Biochemist: A tyrosine on a helix, touched by two of the binder's loops, stands out at this site. The target is a PadR family transcriptional regulator from Thermoprotei, and the binder is a nanobody.

Target: MSRAYRRLVRKLTVEVLWLYVAKVIADSGPMRAYDIRKAIEARFGFRPRAMTVYTVVYRMVREGLLQPVRVGDSTVYSLTELGRRELEAALEYLKRVVLGLSSGSGGPSP

Starting nanobody: QVKLQESGGGLVQPGGSLRLSCASSVPVSSLPVMGWYRQAPGKQRELVAGILPQGPTDYADSVKGRFTISRDDAKNTVFLQMNSLTTEDTAVYYCNAPEEVGDDFYEYWGQGTQVTVSS

The two are predicted to dock like this:
Amino acid sequence: MSRAYRRLVRKLTVEVLWLYVAKVIADSGPMRAYDIRKAIEARFGFRPRAMTVYTVVYRMVREGLLQPVRVGDSTVYSLTELGRRELEAALEYLKRVVLGLSSGSGGPSP
Amino acid sequence: QVKLQESGGGLVQPGGSLRLSCASSVPVSSLPVMGWYRQAPGKQRELVAGILPQGPTDYADSVKGRFTISRDDAKNTVFLQMNSLTTEDTAVYYCNAPEEVGDDFYEYWGQGTQVTVSS
Repeated sequence: MSRAYRRLVRKLTVEVLWLYVAKVIADSGPMRAYDIRKAIEARFGFRPRAMTVYTVVYRMVREGLLQPVRVGDSTVYSLTELGRRELEAALEYLKRVVLGLSSGSGGPSP
Repeated sequence: QVKLQESGGGLVQPGGSLRLSCASSVPVSSLPVMGWYRQAPGKQRELVAGILPQGPTDYADSVKGRFTISRDDAKNTVFLQMNSLTTEDTAVYYCNAPEEVGDDFYEYWGQGTQVTVSS
């Protein structure tokens, strides 16, 4: 794989890890930060560092995308209404990017 | 630059308890996340517990209910209280804190402290 391709993979995984955090919570419901890391690895096949996941979760709570919820002695994280809307917007944006890059432009240049 | 130093390891019988300490060269309150990892011989280093700002804690399934992570900002120290130890808890235990440099995440590690659970 070229350097350009490897950079694309990094930009679309670890550098936008919040997207994967939001997605696993959206699909599976509230979970502990420990379980978020496991879910990302199991589903998407890359292994984020555990402290990176914790840092991203902290930032997402601060930004209002996640809400911590106490369950017994554990903390689980749920996706807020804002978090759900931002995930949906991001996925729609990515669909348009892929469509545009995959589609031929039919129009002639001026 | 963050320097981390673990202490409190040792030899303990099954069912016993140990308390690990991790001293930080910078205020622990300035570190957003801290954690404990362990590495048993021949295994990969694994997360044991993490602590986030304002108190949320998180644990690996294998230690939940037996181990407690805590921090004391006045002492610049993070602790791991380990109860009901079994031989499967035998490992070198490492304290860890992340560093963000640009868009990259790096981690500071201590030198480790050996915990041996043996009858």

Structural biologist: Every structure and binding effect here comes from computational prediction, not laboratory measurement. Numbering runs sequentially along each chain, with no antibody scheme.

Biochemist: Does Y59->I with N96->Y push the binder's affinity up or down?

Structural biologist: Far down, by prediction. Originally, the backbone of Y59 in CDR2 hydrogen-bonds to target R32, and N96 in CDR3 grazes target M51. The variant cannot be placed reliably, so its contacts offer no explanation.

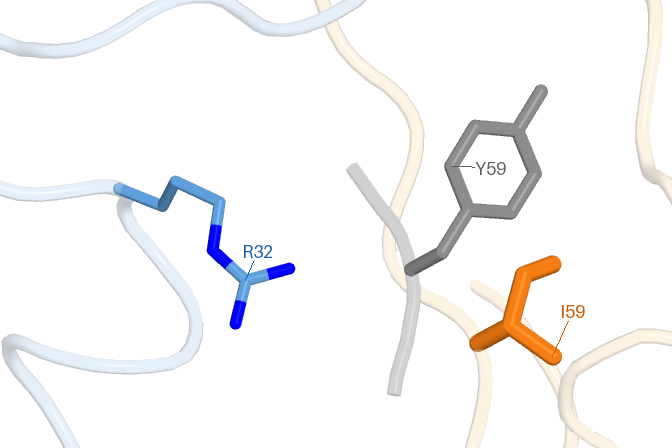
Y59->I beside target R32, with the old side chain gray, the new one orange and target residues blue. Dashes in these pictures mark polar contacts in a single prediction; the text goes by what most predictions agree on, which may be fewer bonds.

Biochemist: Claim: G35->A with F105->H makes a better binder than the starting design. Agree or disagree?

Structural biologist: Disagree; predicted binding is about equal, so neither is kept. In CDR1, alanine skims target M51 just as glycine does. In CDR3, histidine retains phenylalanine's packing against target T52 but loses T55.

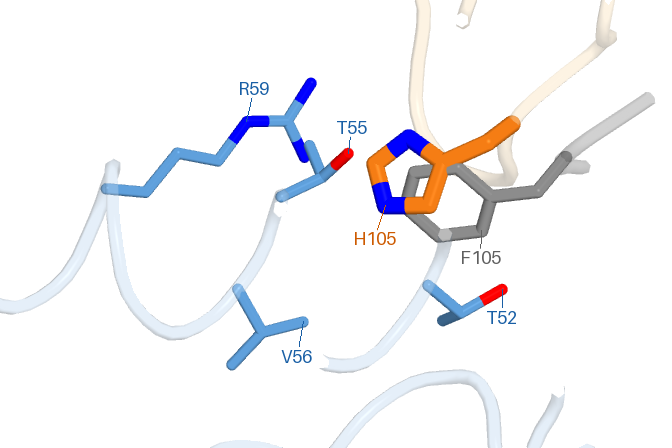
F105->H with target T52, T55, V56 and R59.

Biochemist: P32->F: keep or toss, binding-wise?

Structural biologist: Toss; modelled binding worsens. Either residue at this CDR1 position rests against target Y58, but the binder's L47 loses target Y34. Perhaps accommodating the larger ring shifts the nanobody.

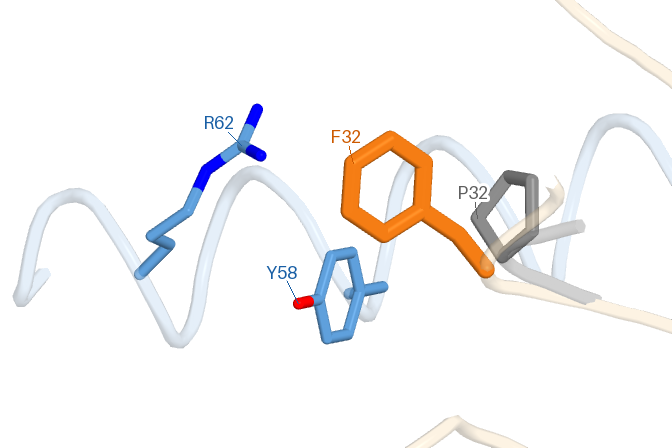
P32->F with target Y58 and R62.

Biochemist: Estimate whether G35->R with D103->G improves, impairs or maintains binding.

Structural biologist: It is predicted to impair it severely, leaving no trustworthy pose. Removing CDR3's D103 should ease repulsion from target E15, so I suspect arginine cannot fit where glycine brushes target M51. Neither mutation is tested alone, though.

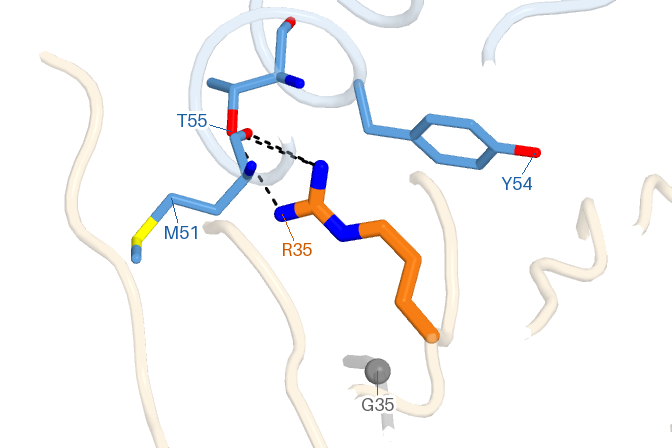
G35->R with target M51, Y54 and T55.

Biochemist: If the starting design acquires V33->I and E100->F, which way does binding move?

Structural biologist: Steeply downward in the prediction, with no dependable pose. Binder V33 normally sits against target M51 and Y54, while E100 forms a salt bridge with target R59. Crowding, the lost charge or both could be responsible.

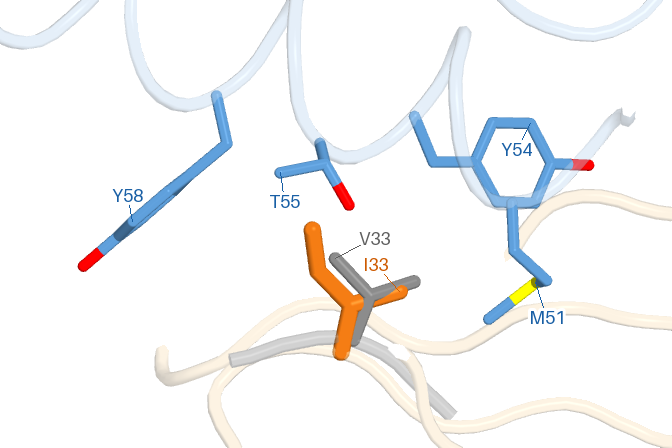
V33->I with target M51, Y54, T55 and Y58.

Biochemist: Would you expect D104->Y to destabilise the complex?

Structural biologist: No, computed stability stays about the same, and the mutation is not adopted. This CDR3 position seems peripheral: aspartate only grazes target R10, and tyrosine only grazes target K11 and E15.

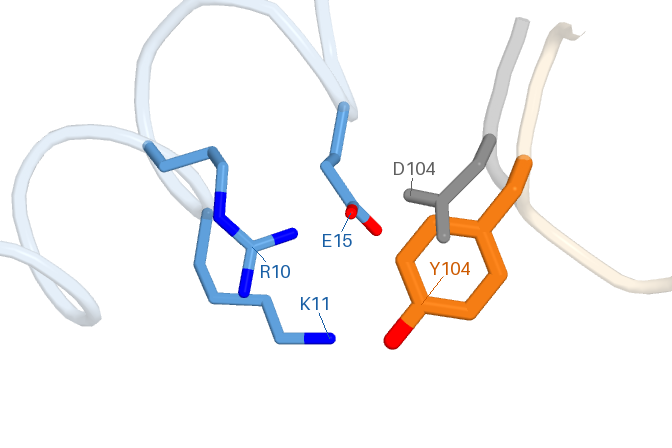
D104->Y with target R10, K11 and E15.

Biochemist: In your opinion, does P56->L with D58->E raise or lower affinity?

Structural biologist: It lowers predicted affinity greatly, and no convincing pose emerges. In CDR2, P56 lies against target T75. Binder D58 forms a salt bridge with target R32 and hydrogen bonds with target Y54 and the Y34 backbone. Glutamate's extra carbon could misalign that network, although losing the rigid proline may also matter.

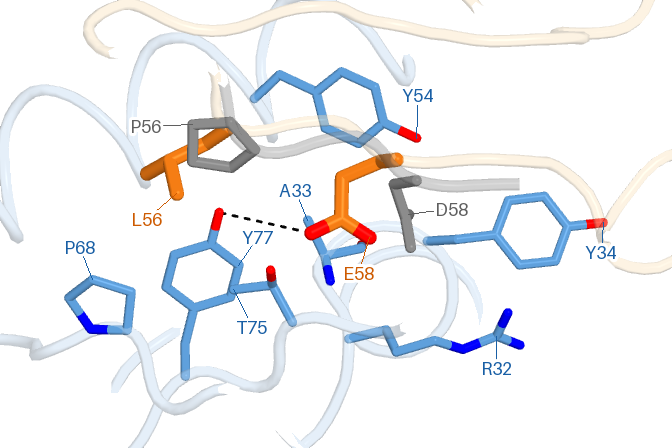
D58->E and P56->L with target R32, Y34, Y54 and T75.

Biochemist: Claim: the P53->R variant binds better than the starting design. Agree or disagree?

Structural biologist: Agree, it is predicted to bind better, and becomes the best design so far. Proline simply leans on target Y58, whereas arginine's long chain and polar tip allow both packing and a hydrogen bond. Its CDR2 neighbours engage too: L52 reaches target V57, and Q54 meets target Y58 and hydrogen-bonds to its backbone.

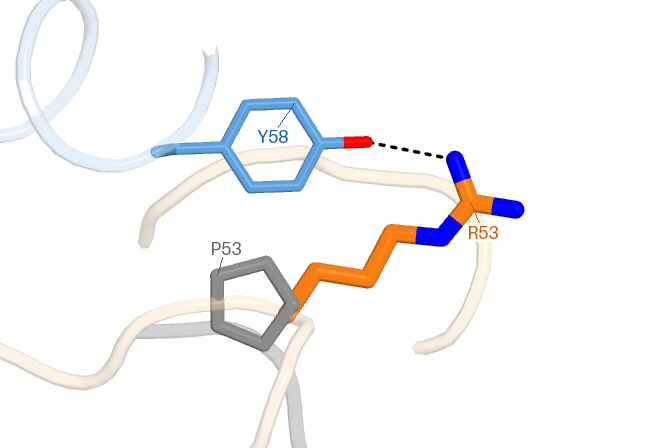
P53->R with target Y58.

Biochemist: Adding L52->V and P56->F: keep or toss?

Structural biologist: Toss; expected binding worsens. Leucine covers target Y54, V57 and Y58, while the shorter valine scarcely reaches the tyrosines. Phenylalanine adds target P68 to the existing T75 contact, apparently without compensating.

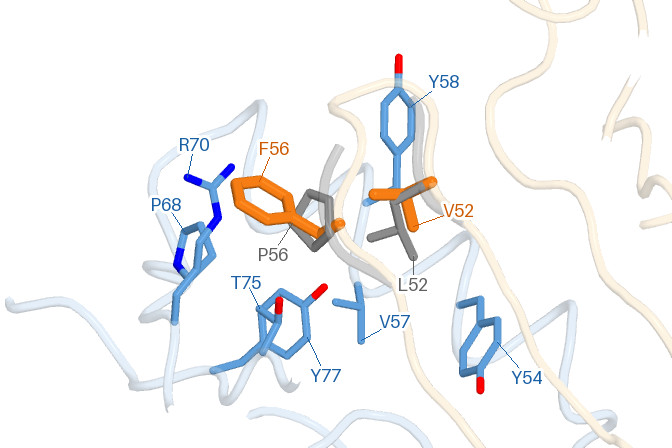
P56->F and L52->V with target Y54, V57, Y58, P68 and T75.

Biochemist: What is your estimate for L52->Q with Q54->I: improved, impaired or maintained?

Structural biologist: Heavily impaired, in the model. Binder Q52 keeps target Y58 and hydrogen-bonds to target Y77, but gives up packing against target Y54 and V57. Binder I54 loses the bond to target Y58's backbone and the contact with V61. Thinner packing along this helix may explain the drop.

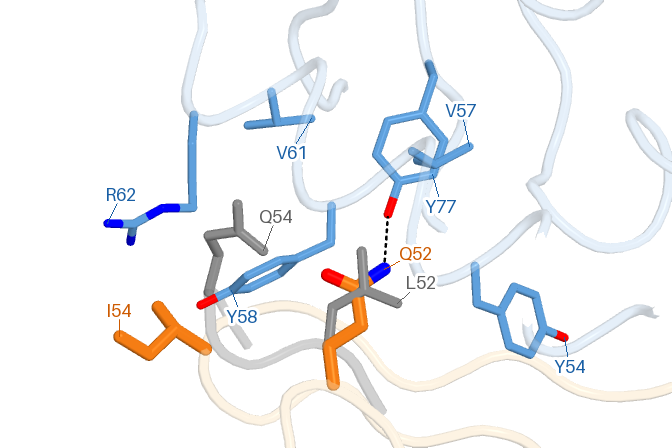
L52->Q and Q54->I with target Y54, V57, Y58, V61 and Y77.

Biochemist: Suppose the best design so far acquires T57->K and Y106->V. Where does binding go?

Structural biologist: Upward, by prediction, so both carry forward. Their own contacts don't explain it: binder position 57 only brushes target T75, and 106 has no consistent partner, before or after. The benefit may be indirect, since binder E100 gains a salt bridge with target R62 and binder P56 reaches target P68, although binder R53 loses its hydrogen bond.

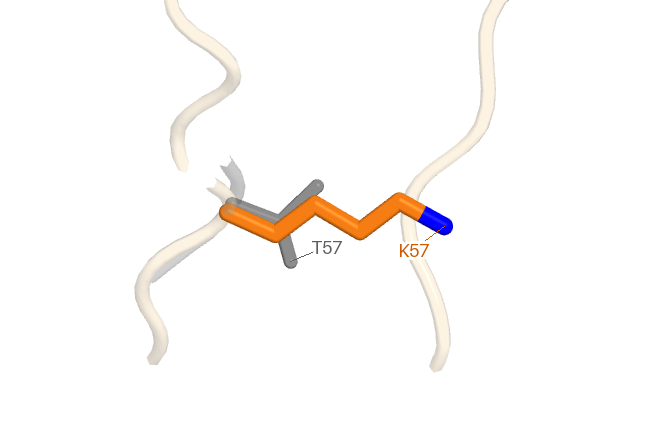
T57->K, with no target residue near enough to be drawn.

Biochemist: Would K57->R with E100->K destabilise the complex?

Structural biologist: Yes, that is the prediction. Binder E100 pairs with target R59 and R62; lysine forfeits those bridges and puts a positive charge beside R59. Binder R57 likewise approaches target R70. Repulsion at either position could contribute.

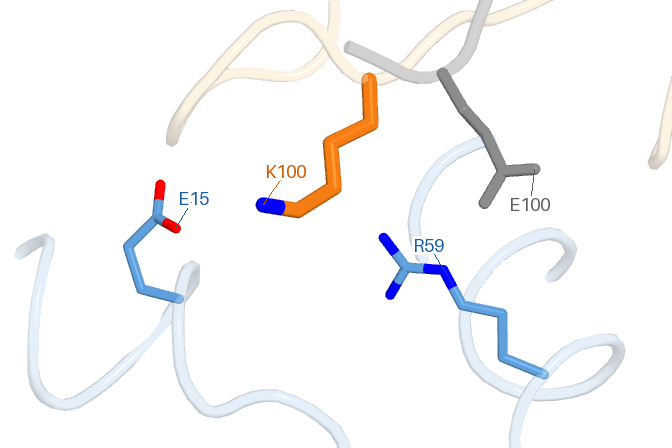
E100->K with target E15 and R59, the old binder overlaid on the new pose.

Biochemist: Does G50->S with L52->I send affinity up or down?

Structural biologist: Sharply down, as modelled. Serine presses on target Y54, which glycine hardly touches, and isoleucine keeps target Y58 but loses V57. Binder Q54 also lets go of target Y58. Added bulk or altered branching may displace CDR2.

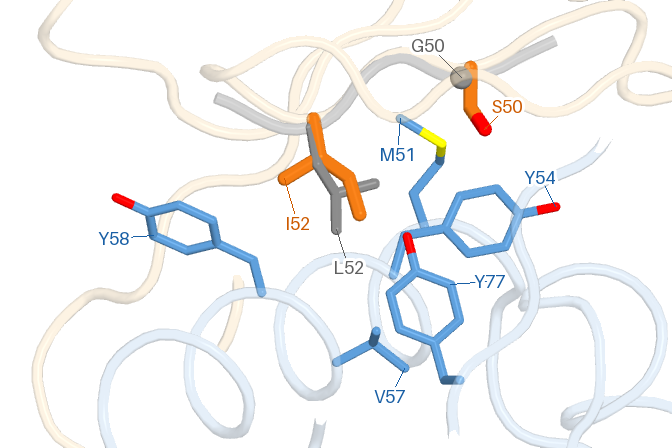
L52->I and G50->S with target M51, Y54, V57 and Y58.

Biochemist: Claim: Q54->L with K57->T beats the best design so far. Agree or disagree?

Structural biologist: Disagree; computed binding is worse. Leucine preserves glutamine's packing against target Y58 and V61, but its side chain cannot hydrogen-bond. Restoring threonine loses a faint contact with target T75. Binder L52 and P56 also lose target V57 and P68, respectively, suggesting a less well-seated loop.

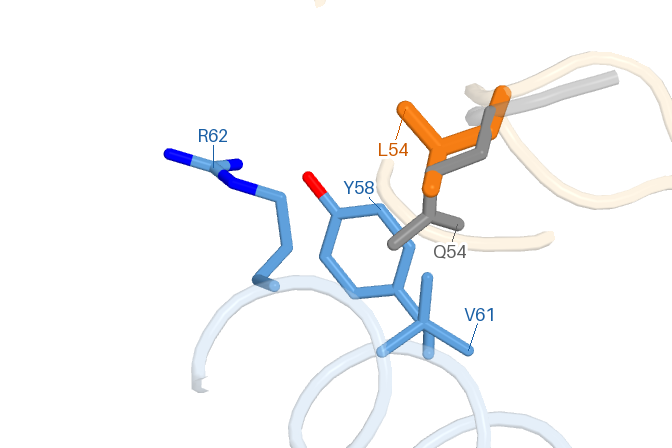
Q54->L with target Y58, V61 and R62.

Biochemist: L52->I with P98->S: keep or toss?

Structural biologist: Toss; predicted binding weakens. In CDR3, serine retains proline's contact with target M51 and adds a hydrogen bond to target T55. Isoleucine again loses target V57, which makes it a suspect, though it is never tested alone.

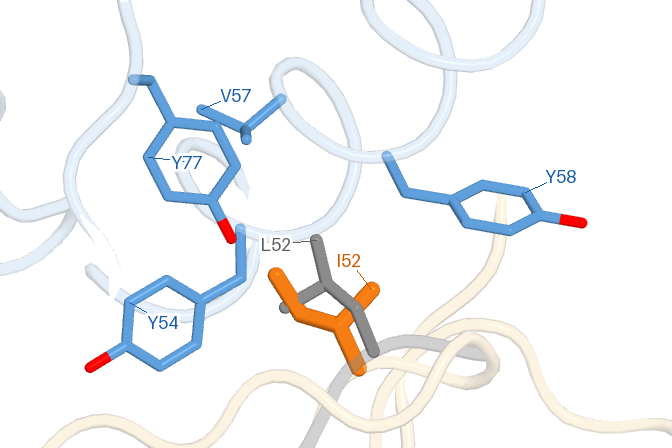
L52->I with target Y54, V57, Y58 and Y77.

Biochemist: Estimate whether L52->F with P98->A improves, impairs or maintains binding.

Structural biologist: It is expected to improve it, and both mutations stay. Where leucine contacts target V57 and Y58, phenylalanine also spans target A33 and Y54. Alanine, like proline, sits against target M51. Binder R53 regains its hydrogen bond to target Y58, while binder Q54 loses its own. A broad ring plausibly suits this tyrosine-lined patch, but alanine may share the credit.

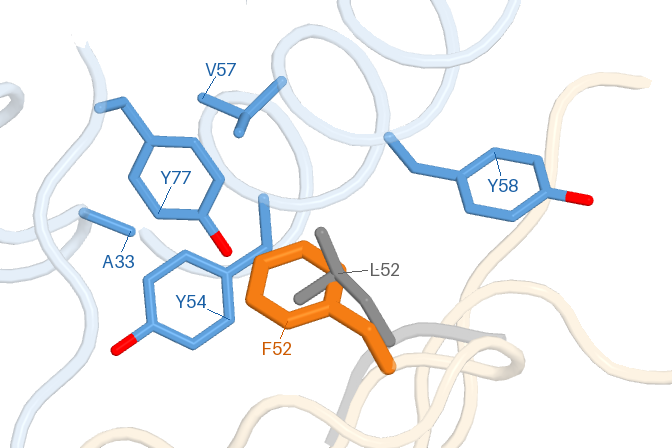
L52->F with target A33, Y54, V57, Y58 and Y77.

Biochemist: Which design is best overall?

Structural biologist: The one carrying L52->F, P53->R, T57->K, P98->A and Y106->V. It is predicted to bind far better than the start, with a confidently modelled interface.

Final nanobody: QVKLQESGGGLVQPGGSLRLSCASSVPVSSLPVMGWYRQAPGKQRELVAGIFRQGPKDYADSVKGRFTISRDDAKNTVFLQMNSLTTEDTAVYYCNAAEEVGDDFVEYWGQGTQVTVSS

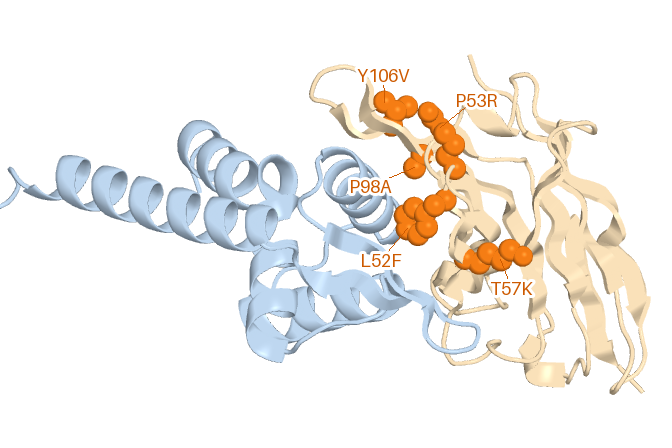
The final complex, with the target pale blue, the binder pale orange and side chains that differ from the start as orange spheres.

Biochemist: So what does this target want from a binder?

Structural biologist: The predictions favor close packing along the target helix bearing M51, Y54, V57 and Y58. In CDR2, that means an aromatic ring at 52 and arginine at 53, the only mutation to help when tested alone. Binder V33, Y37 and A98 supply hydrophobic surface around target M51, with small residues at binder positions 35 and 50.

Around that patch, they favor acidic side chains facing the target's positive charges: binder D58 with target R32, D61 with target R32 and K38, E100 with target R59, and E107 with target R49. Binder K57 and V106 are favored as a pair, for unclear reasons.

They argue against phenylalanine at binder position 32. More tentatively, because these mutations come in pairs, they suggest avoiding beta-branched or polar residues at 52, aliphatic replacements for Q54, bulk at 35, a longer acid at 58 and loss of the negative charge at 100.